Target, a Uma2 family endonuclease from Chryseolinea soli (possibly a single domain of it): MLLPDLMVIAKANRTIIKEDAIHGRPDMIIEIFSPRESFHEARKRVLYQRFQIPEYHMVSPKTKETVSFILKDGKYTMSAYAHGKLHSAFLGNHTFEF

Starting antibody Fv: VH: QVQLQQSGAELVRPGTSVKVSCKASGYSLTSAMIQWIKQRPGQGLEWIGVIIPSFDLIDYNANFKGKATLTADKSSSIVYMQLSSLTSDDSAVYFCARTTLKEGITLDYWGQGTTLTVSS VL: DVVMTQTPLSLPVSLGDQASISCSSSQSLDNPYNDLSLHWYLQKPGQSPKLLIYKVSNRYSGVPDRFSGSGSGTYFTLKISRVEAEDLGVYFCSQWVQSPMTFGGGTKLEIK

Backbone model:
Amino acid sequence: MLLPDLMVIAKANRTIIKEDAIHGRPDMIIEIFSPRESFHEARKRVLYQRFQIPEYHMVSPKTKETVSFILKDGKYTMSAYAHGKLHSAFLGNHTFEF
Amino acid sequence: QVQLQQSGAELVRPGTSVKVSCKASGYSLTSAMIQWIKQRPGQGLEWIGVIIPSFDLIDYNANFKGKATLTADKSSSIVYMQLSSLTSDDSAVYFCARTTLKEGITLDYWGQGTTLTVSS
Amino acid sequence: DVVMTQTPLSLPVSLGDQASISCSSSQSLDNPYNDLSLHWYLQKPGQSPKLLIYKVSNRYSGVPDRFSGSGSGTYFTLKISRVEAEDLGVYFCSQWVQSPMTFGGGTKLEIK
């Protein structure tokens, strides 16, 4: 079982939140990239695509780089590669700067 | 002083594989991404995929999944593209090109190109 | 996939003429970071393409000021105010609003 670093669940989807676990798919996942982790990015991307998670972002705290994927016709399409910025439809359709 | 030096031309038979190299110099490989572009004679440019070494991330054009495999050797600053199960449709010039974030998602430096000829 | 349509396919000119090349996209090239995702390249005969204009209107380093880019949304134009021999070759527009990166079909600028 893979635990994402952060997940976001829209209010309309809040019924998946149960006392014991999340029973369903979150609306967005953010993974904090670390070079020391043995887990390959391609495996995480395949898993989250299989679960049809609408937005998936990778963030490098070292470089402040962000890579973002959105679902298009059931498959992830890279929608951003940026520095110090993250855009999300589920976070108020805002571009967050950091 | 940025350079992308590609390996030389290849003449190969159908059904085989070929591996094209792209050596980056004049910048840190992990400060940018490397894209691969196909150009058939008299044709436009077709995007194959990208490798982002800082994330150990690779993404492909769906048309090249199963055909192209991208890898990087960060210690030598070389990116590779392997093409498998070659057919005459794979005959083309192949470019590697660099993207930094300063000009957006552009191809600001290009390798010299590697000509691949697949002959029956 | 975002389809890029470039016109004309061939543009014969005399040296000193003004030239204009158009590029249209199947969807808006605005992105959520408020960056314009349209770029122009020139490929001279026997050479690799070279970045000419980025983000619609910005000249890349070393590009003469006779080159200018404009446009927004789905329609973009590259202009050359006075064509010189070194400007001959094939011009490509490109987009990256999202993967895959796609290119226009090219415009060959040539002497008539």

The site centers on the target's strand from Thr77 to His83, with Glu65, Val67, His87 and the helical Arg45 nearby. Numbering is sequential along each chain. All structures and outcomes here come from computation, with nothing measured by experiment.

## Design 1

Problem: What happens with heavy-chain Ile52 to Val, Leu57 to Phe and Ile105 to Met, plus light-chain Tyr33 to Pro? Both isoleucines touch target Tyr81, Leu57 touches Val67 and Phe69, and Tyr33 hydrogen-bonds to the His87 backbone.

Solution: The modelled interaction gets far weaker, with no reliable pose. Losing the tyrosine's ring and hydroxyl may contribute.

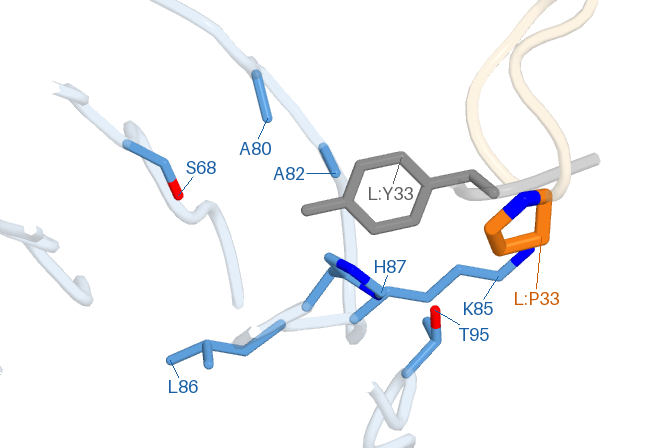
Light-chain Tyr33 to Pro, overlaid on the parent pose near Ala80 and His87, with the old side chain gray, the new orange and the target blue. These views use one predicted model apiece and draw its polar contacts as dashes; only those that persist from model to model count as bonds in the text.

## Design 2

Problem: How about heavy-chain Phe55 to Tyr, Asp56 to Asn and Ile58 to Leu, with light-chain Pro32 to Leu? Phe55 nestles among target Phe33, Met58 and Val67, Asp56 grazes Phe33, Ile58's backbone bonds to Arg45, and Pro32 rests on His87.

Solution: This is a much poorer predicted binder. Its placement is too uncertain to single out a cause.

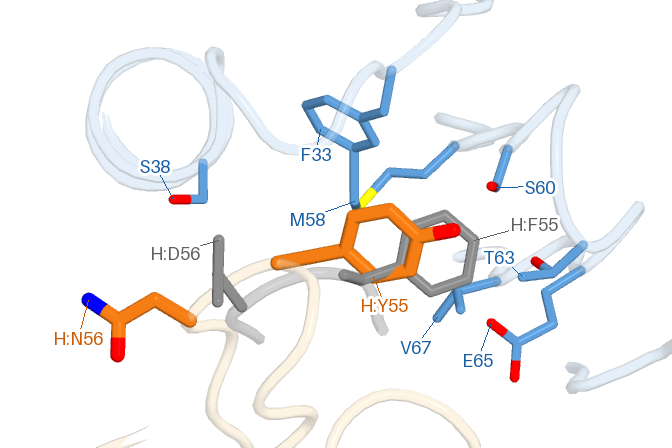
Heavy-chain Phe55 to Tyr and Asp56 to Asn near target Phe33, Ser38 and Glu65.

## Design 3

Problem: What follows from heavy-chain Asp56 to Glu, Leu57 to Gly, Asp59 to Glu and Leu101 to Phe? Asp59 forms a salt bridge with target Arg45, and Leu101 lies along Tyr81 to His83.

Solution: Predicted binding falls sharply, and no convincing complex emerges. Glycine may leave a hole over target Val67 and Phe69.

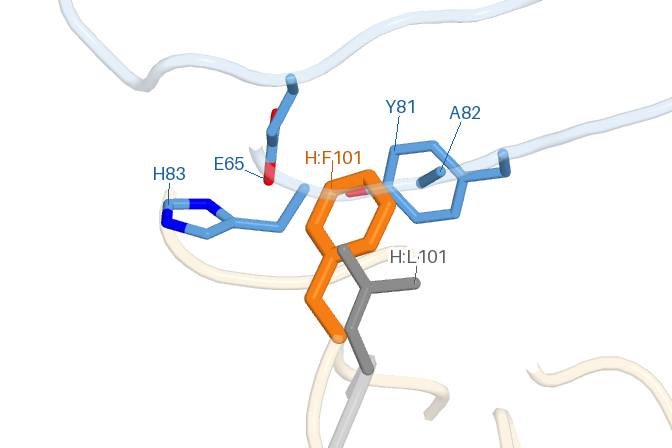
Heavy-chain Leu101 to Phe, overlaid on the parent pose by target Tyr81 and His83.

## Design 4

Problem: What about heavy-chain Val50 to Met, Phe55 to Asn and Leu101 to Trp, with light-chain Tyr33 to His? Val50 only brushes target Met78, while the others pack closely.

Solution: The result is a far poorer predicted binder without a dependable pose. Small, polar asparagine seems ill suited to Phe55's largely hydrophobic surroundings.

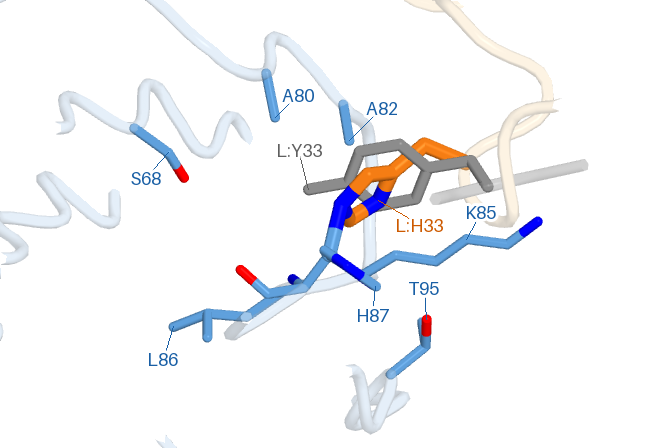
Light-chain Tyr33 to His near target Ala80, Leu86 and His87.

## Design 5

Problem: What do heavy-chain Ile52 to Met, Ile105 to Lys and Thr106 to Leu do alongside light-chain Pro32 to Glu? Ile52 touches target Met78, both isoleucines touch Tyr81, and Thr106 has no lasting contact.

Solution: The modelled interaction weakens greatly, leaving the pose unresolved. Lysine puts a charge at a hydrophobic contact, which could be costly.

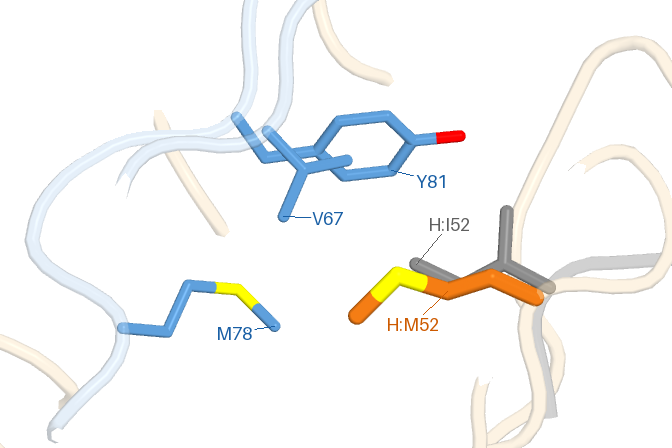
Heavy-chain Ile52 to Met beside target Val67, Met78 and Tyr81.

## Design 6

Problem: How do heavy-chain Ser54 to Thr, Phe55 to Tyr and Leu101 to Ser fare with light-chain Tyr33 to Phe? Ser54 hydrogen-bonds to target Glu65, and Tyr33 to His87.

Solution: They give a poorer predicted binder in a shifted pose. Thr54 keeps the Glu65 bond, Tyr55 bonds to the Ser60 and Glu65 backbones, and Ser101 makes a backbone bond with His83. However, light-chain Phe33 loses the His87 bond and some packing, which may outweigh those gains.

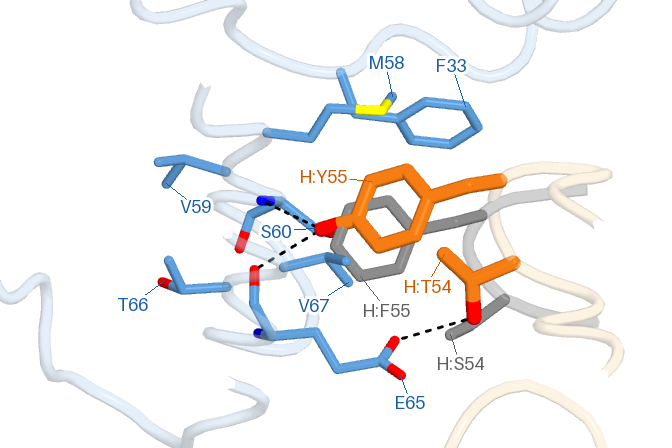
Heavy-chain Phe55 to Tyr and Ser54 to Thr near target Phe33, Ser60 and Glu65.

## Design 7

Problem: What comes of heavy-chain Ser54 to Asn, Phe55 to Pro and Asp56 to Lys, plus light-chain Ser99 to His? The first three face target Glu65 and Phe33, and Ser99 pairs backbones with Met78.

Solution: Predicted binding is much weaker, with no trustworthy placement. Proline probably cannot fill the aromatic ring's space and may distort CDR-H2.

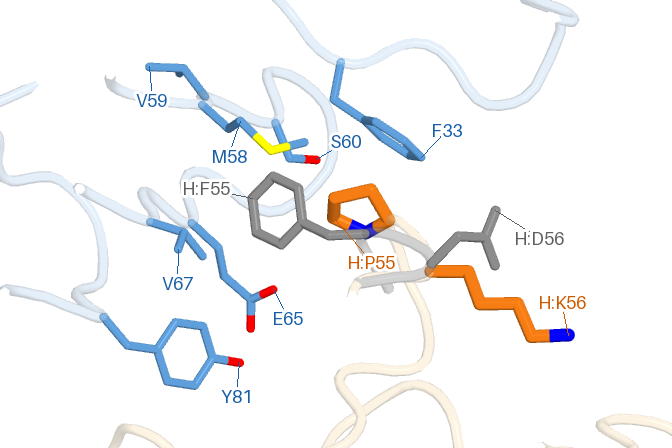
Heavy-chain Phe55 to Pro and Asp56 to Lys, overlaid on the parent pose near target Phe33 and Val67.

## Design 8

Problem: What about heavy-chain Ile52 to Leu, Thr106 to Leu and Leu107 to Glu, with light-chain Pro32 to Glu? Ile52 touches target Met78 and Tyr81, Pro32 touches His87 and Thr95, and the others make no stable contact.

Solution: The modelled interaction is about unchanged, so the parent sequence stays. Leu52 also reaches Val67, while Glu32 merely skims Lys85. Since Leu106 and Glu32 are tolerated here, suspicion in design 5 shifts toward Met52 or Lys105.

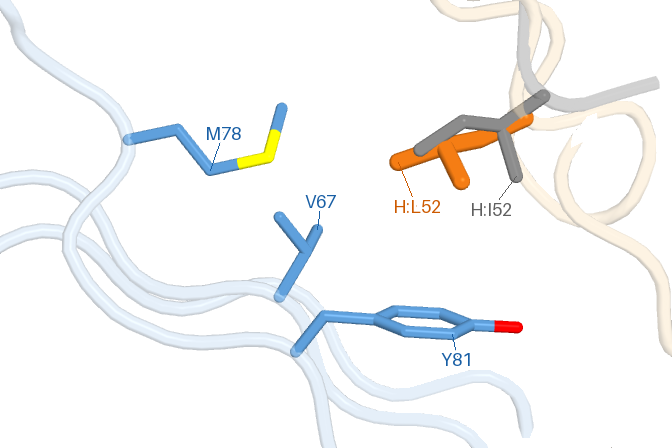
Heavy-chain Ile52 to Leu among target Val67, Met78 and Tyr81.

## Design 9

Problem: What happens with heavy-chain Thr99 to Leu and Ile105 to Lys, plus light-chain Pro32 to Glu and Leu38 to Val? Only Ile105 and Pro32 hold steady contacts, including target Tyr81 and His87 respectively.

Solution: This is a far poorer predicted binder that never settles on the target. Lys105 is again a suspect, though it is not tested alone.

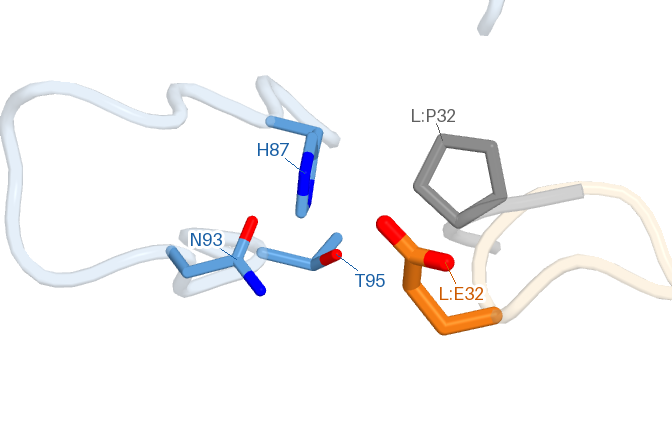
Light-chain Pro32 to Glu, overlaid on the parent pose near target His87, Asn93 and Thr95.

## Design 10

Problem: How about heavy-chain Phe55 to Ile, Leu57 to Met and Leu101 to Asn, with light-chain Tyr33 to Phe? Phe55 and Leu57 share target Val67, while Leu101 and Tyr33 share Ala82.

Solution: The modelled interaction gets much weaker and its geometry is uncertain. Hydrophobicity alone may not replace the flat ring at heavy-chain 55.

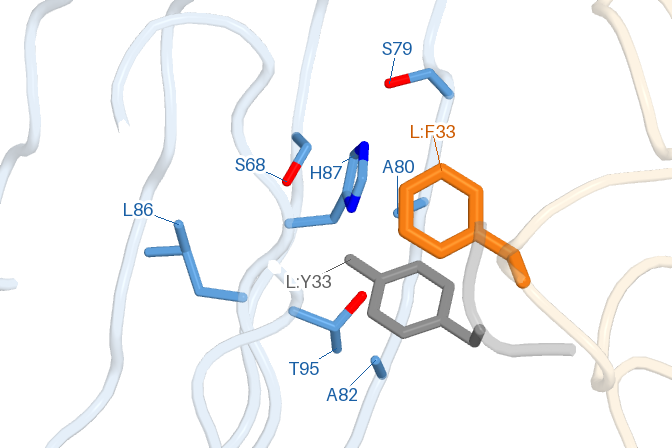
Light-chain Tyr33 to Phe, overlaid on the parent pose near target Ala80 and His87.

## Design 11

Problem: What follows from heavy-chain Leu101 to Ala and Ile105 to Phe, plus light-chain Gln98 to Glu and Ser99 to Val? The first pair touches target Tyr81, Gln98 touches Thr77, and Ser99 touches Met78.

Solution: This is a better predicted binder and becomes the parent sequence. Phe105 spreads from Met78 to Tyr81, and Ala101 keeps leucine's partners. Glu98 gains a salt bridge with Lys72, and Val99's backbone bonds to Thr77. Broader strand coverage and charge pairing plausibly help, though their shares cannot be separated.

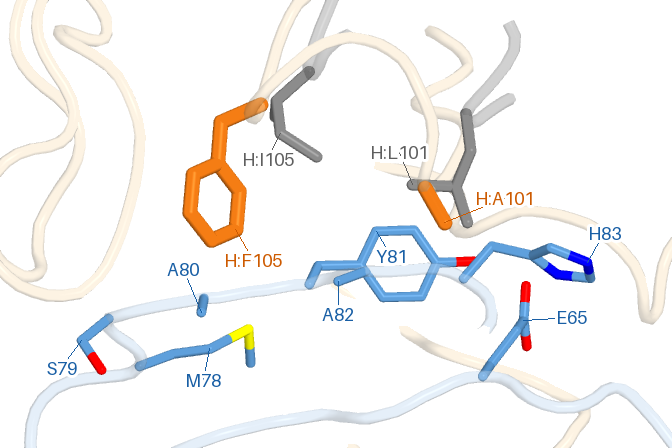
Heavy-chain Leu101 to Ala and Ile105 to Phe along target Met78 to His83.

## Design 12

Problem: What do heavy-chain Ser31 to Asn, Ala32 to Leu and Met33 to Val do with light-chain Asn34 to Tyr? The first two graze target Glu65 and Tyr81, Met33 leans on Tyr81, and Asn34 on Ala80.

Solution: Predicted binding drops steeply. Tyr34 reaches Ile70, His87 and Ala89 and hydrogen-bonds to Ser79, but backbone bonds from heavy-chain Ile58 to Arg45 and light-chain Pro32 to His87 vanish. The new contacts may come at the expense of the overall fit.

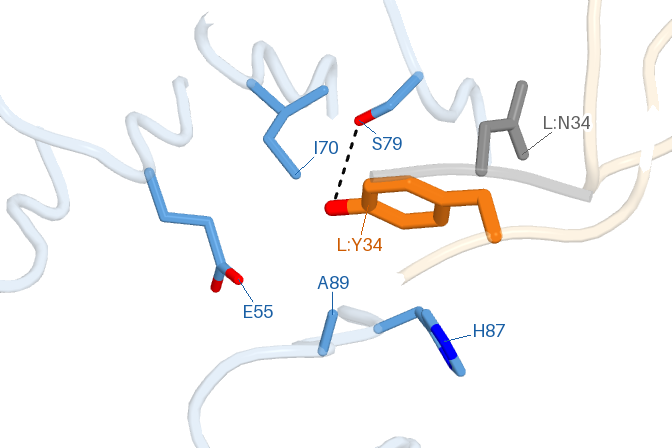
Light-chain Asn34 to Tyr near target Ile70, Ser79 and His87, with the old binder overlaid on the new pose.

## Design 13

Problem: What about heavy-chain Ser31 to Gly, Ala32 to Val and Phe55 to Asn, with light-chain Pro32 to Gln? The first two sit at the rim, Phe55 packs around target Met58, and Pro32's backbone now bonds to His87.

Solution: A much poorer predicted binder results, with no credible pose. As in design 4, losing the Phe55 ring is a plausible cause.

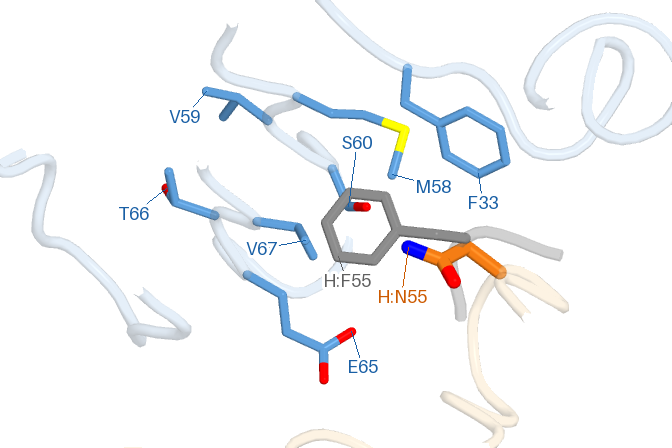
Heavy-chain Phe55 to Asn near target Phe33, Met58 and Val67.

## Design 14

Problem: How do heavy-chain Ile52 to Val, Thr99 to Ala and Thr106 to Ile fare with light-chain Met101 to Ser? Ile52 now touches target Val67 and Met78, Thr99 touches Tyr81, and the others lack persistent contacts.

Solution: The modelled interaction gets stronger, making this the parent sequence. Val52 and Ala99 hardly reach the target, and Ile106 and Ser101 stay clear. Elsewhere, heavy-chain Met33 gains a backbone bond to Tyr81, Asp56 bonds to Ser38, and Leu57 regains Val67. Smaller side chains may let their neighbors settle closer.

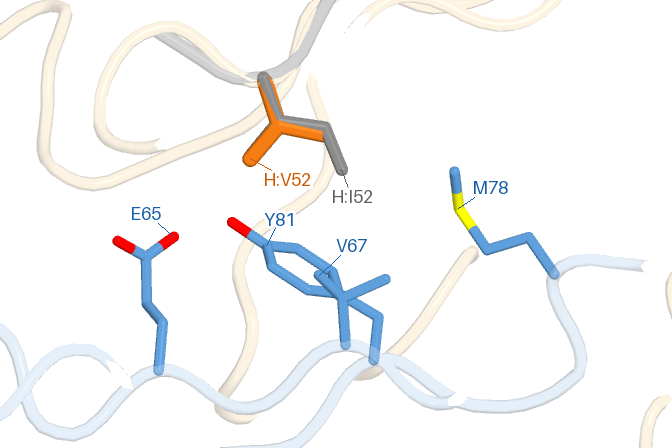
Heavy-chain Ile52 to Val near target Glu65, Val67, Met78 and Tyr81.

## Design 15

Problem: What comes of heavy-chain Phe55 to Tyr, Ile58 to Val and Gly104 to Val, plus light-chain Tyr33 to Phe? Phe55 packs on target Met58, Ile58 bonds to Arg45, Gly104 skims Tyr81, and Tyr33 now hydrogen-bonds to Glu55.

Solution: The modelled interaction becomes far weaker, with no well-defined complex. Removing the light-chain hydroxyl rules out its Glu55 bond, one possible cause.

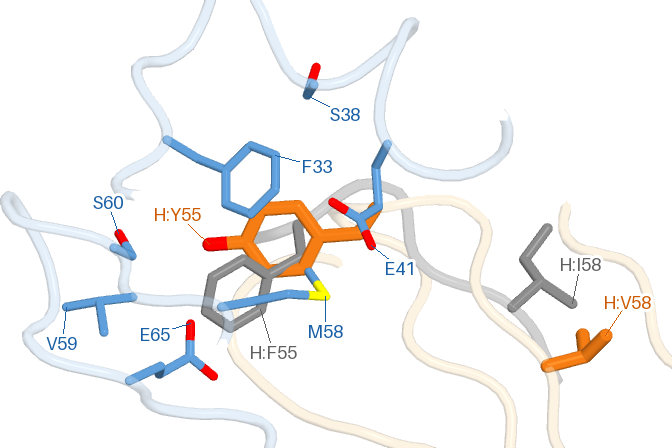
Heavy-chain Phe55 to Tyr and Ile58 to Val near target Phe33, Glu41 and Met58.

## Design 16

Problem: What happens with heavy-chain Ser54 to Leu, Gly104 to Glu and Phe105 to Leu, plus light-chain Val97 to Pro? Ser54 bonds to target Glu65, Phe105 covers Met78 to Tyr81, and Gly104 and Val97 brush that strand.

Solution: This is a far poorer predicted binder of uncertain orientation. The leucines remove a hydrogen-bonding hydroxyl and a broad ring, and either loss could matter.

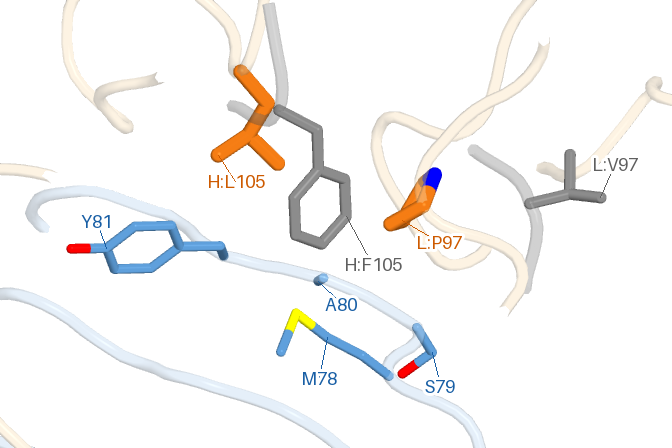
Heavy-chain Phe105 to Leu and light-chain Val97 to Pro beside target Met78 to Tyr81.

## What the predictions favor

Design 14, which carries the mutations of design 11, is the best overall and a far better predicted binder than the start, with a confidently modelled interface.

Its sequence: VH: QVQLQQSGAELVRPGTSVKVSCKASGYSLTSAMIQWIKQRPGQGLEWIGVIVPSFDLIDYNANFKGKATLTADKSSSIVYMQLSSLTSDDSAVYFCARATAKEGFILDYWGQGTTLTVSS VL: DVVMTQTPLSLPVSLGDQASISCSSSQSLDNPYNDLSLHWYLQKPGQSPKLLIYKVSNRYSGVPDRFSGSGSGTYFTLKISRVEAEDLGVYFCSQWVEVPSTFGGGTKLEIK

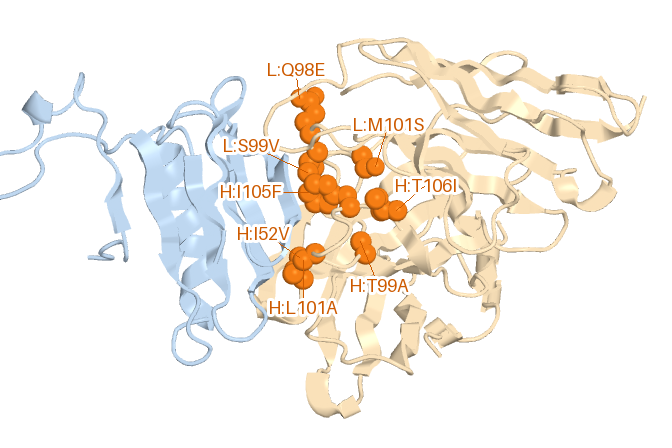
The final complex, with the target pale blue, the binder pale orange and mutated side chains as orange spheres.

The predictions favor aromatic rings at three places: heavy-chain Phe55 against target Phe33, Met58 and Val67, heavy-chain Phe105 along Met78 to Tyr81, and light-chain Tyr33 by His87, bonding to Glu55. Heavy-chain Met33 and Leu57 add hydrophobic packing, while small residues suit heavy-chain 52, 99 and 101 in the best design.

Polar partners complete the fit. Heavy-chain Asp59 and light-chain Glu98 pair with target Arg45 and Lys72, and heavy-chain Ser54 and Asp56 hydrogen-bond to Glu65 and Ser38.

Avoid replacing heavy-chain Phe55 or light-chain Tyr33, or putting lysine at heavy-chain 105. Every design that does so is a poorer predicted binder, though each also carries other mutations.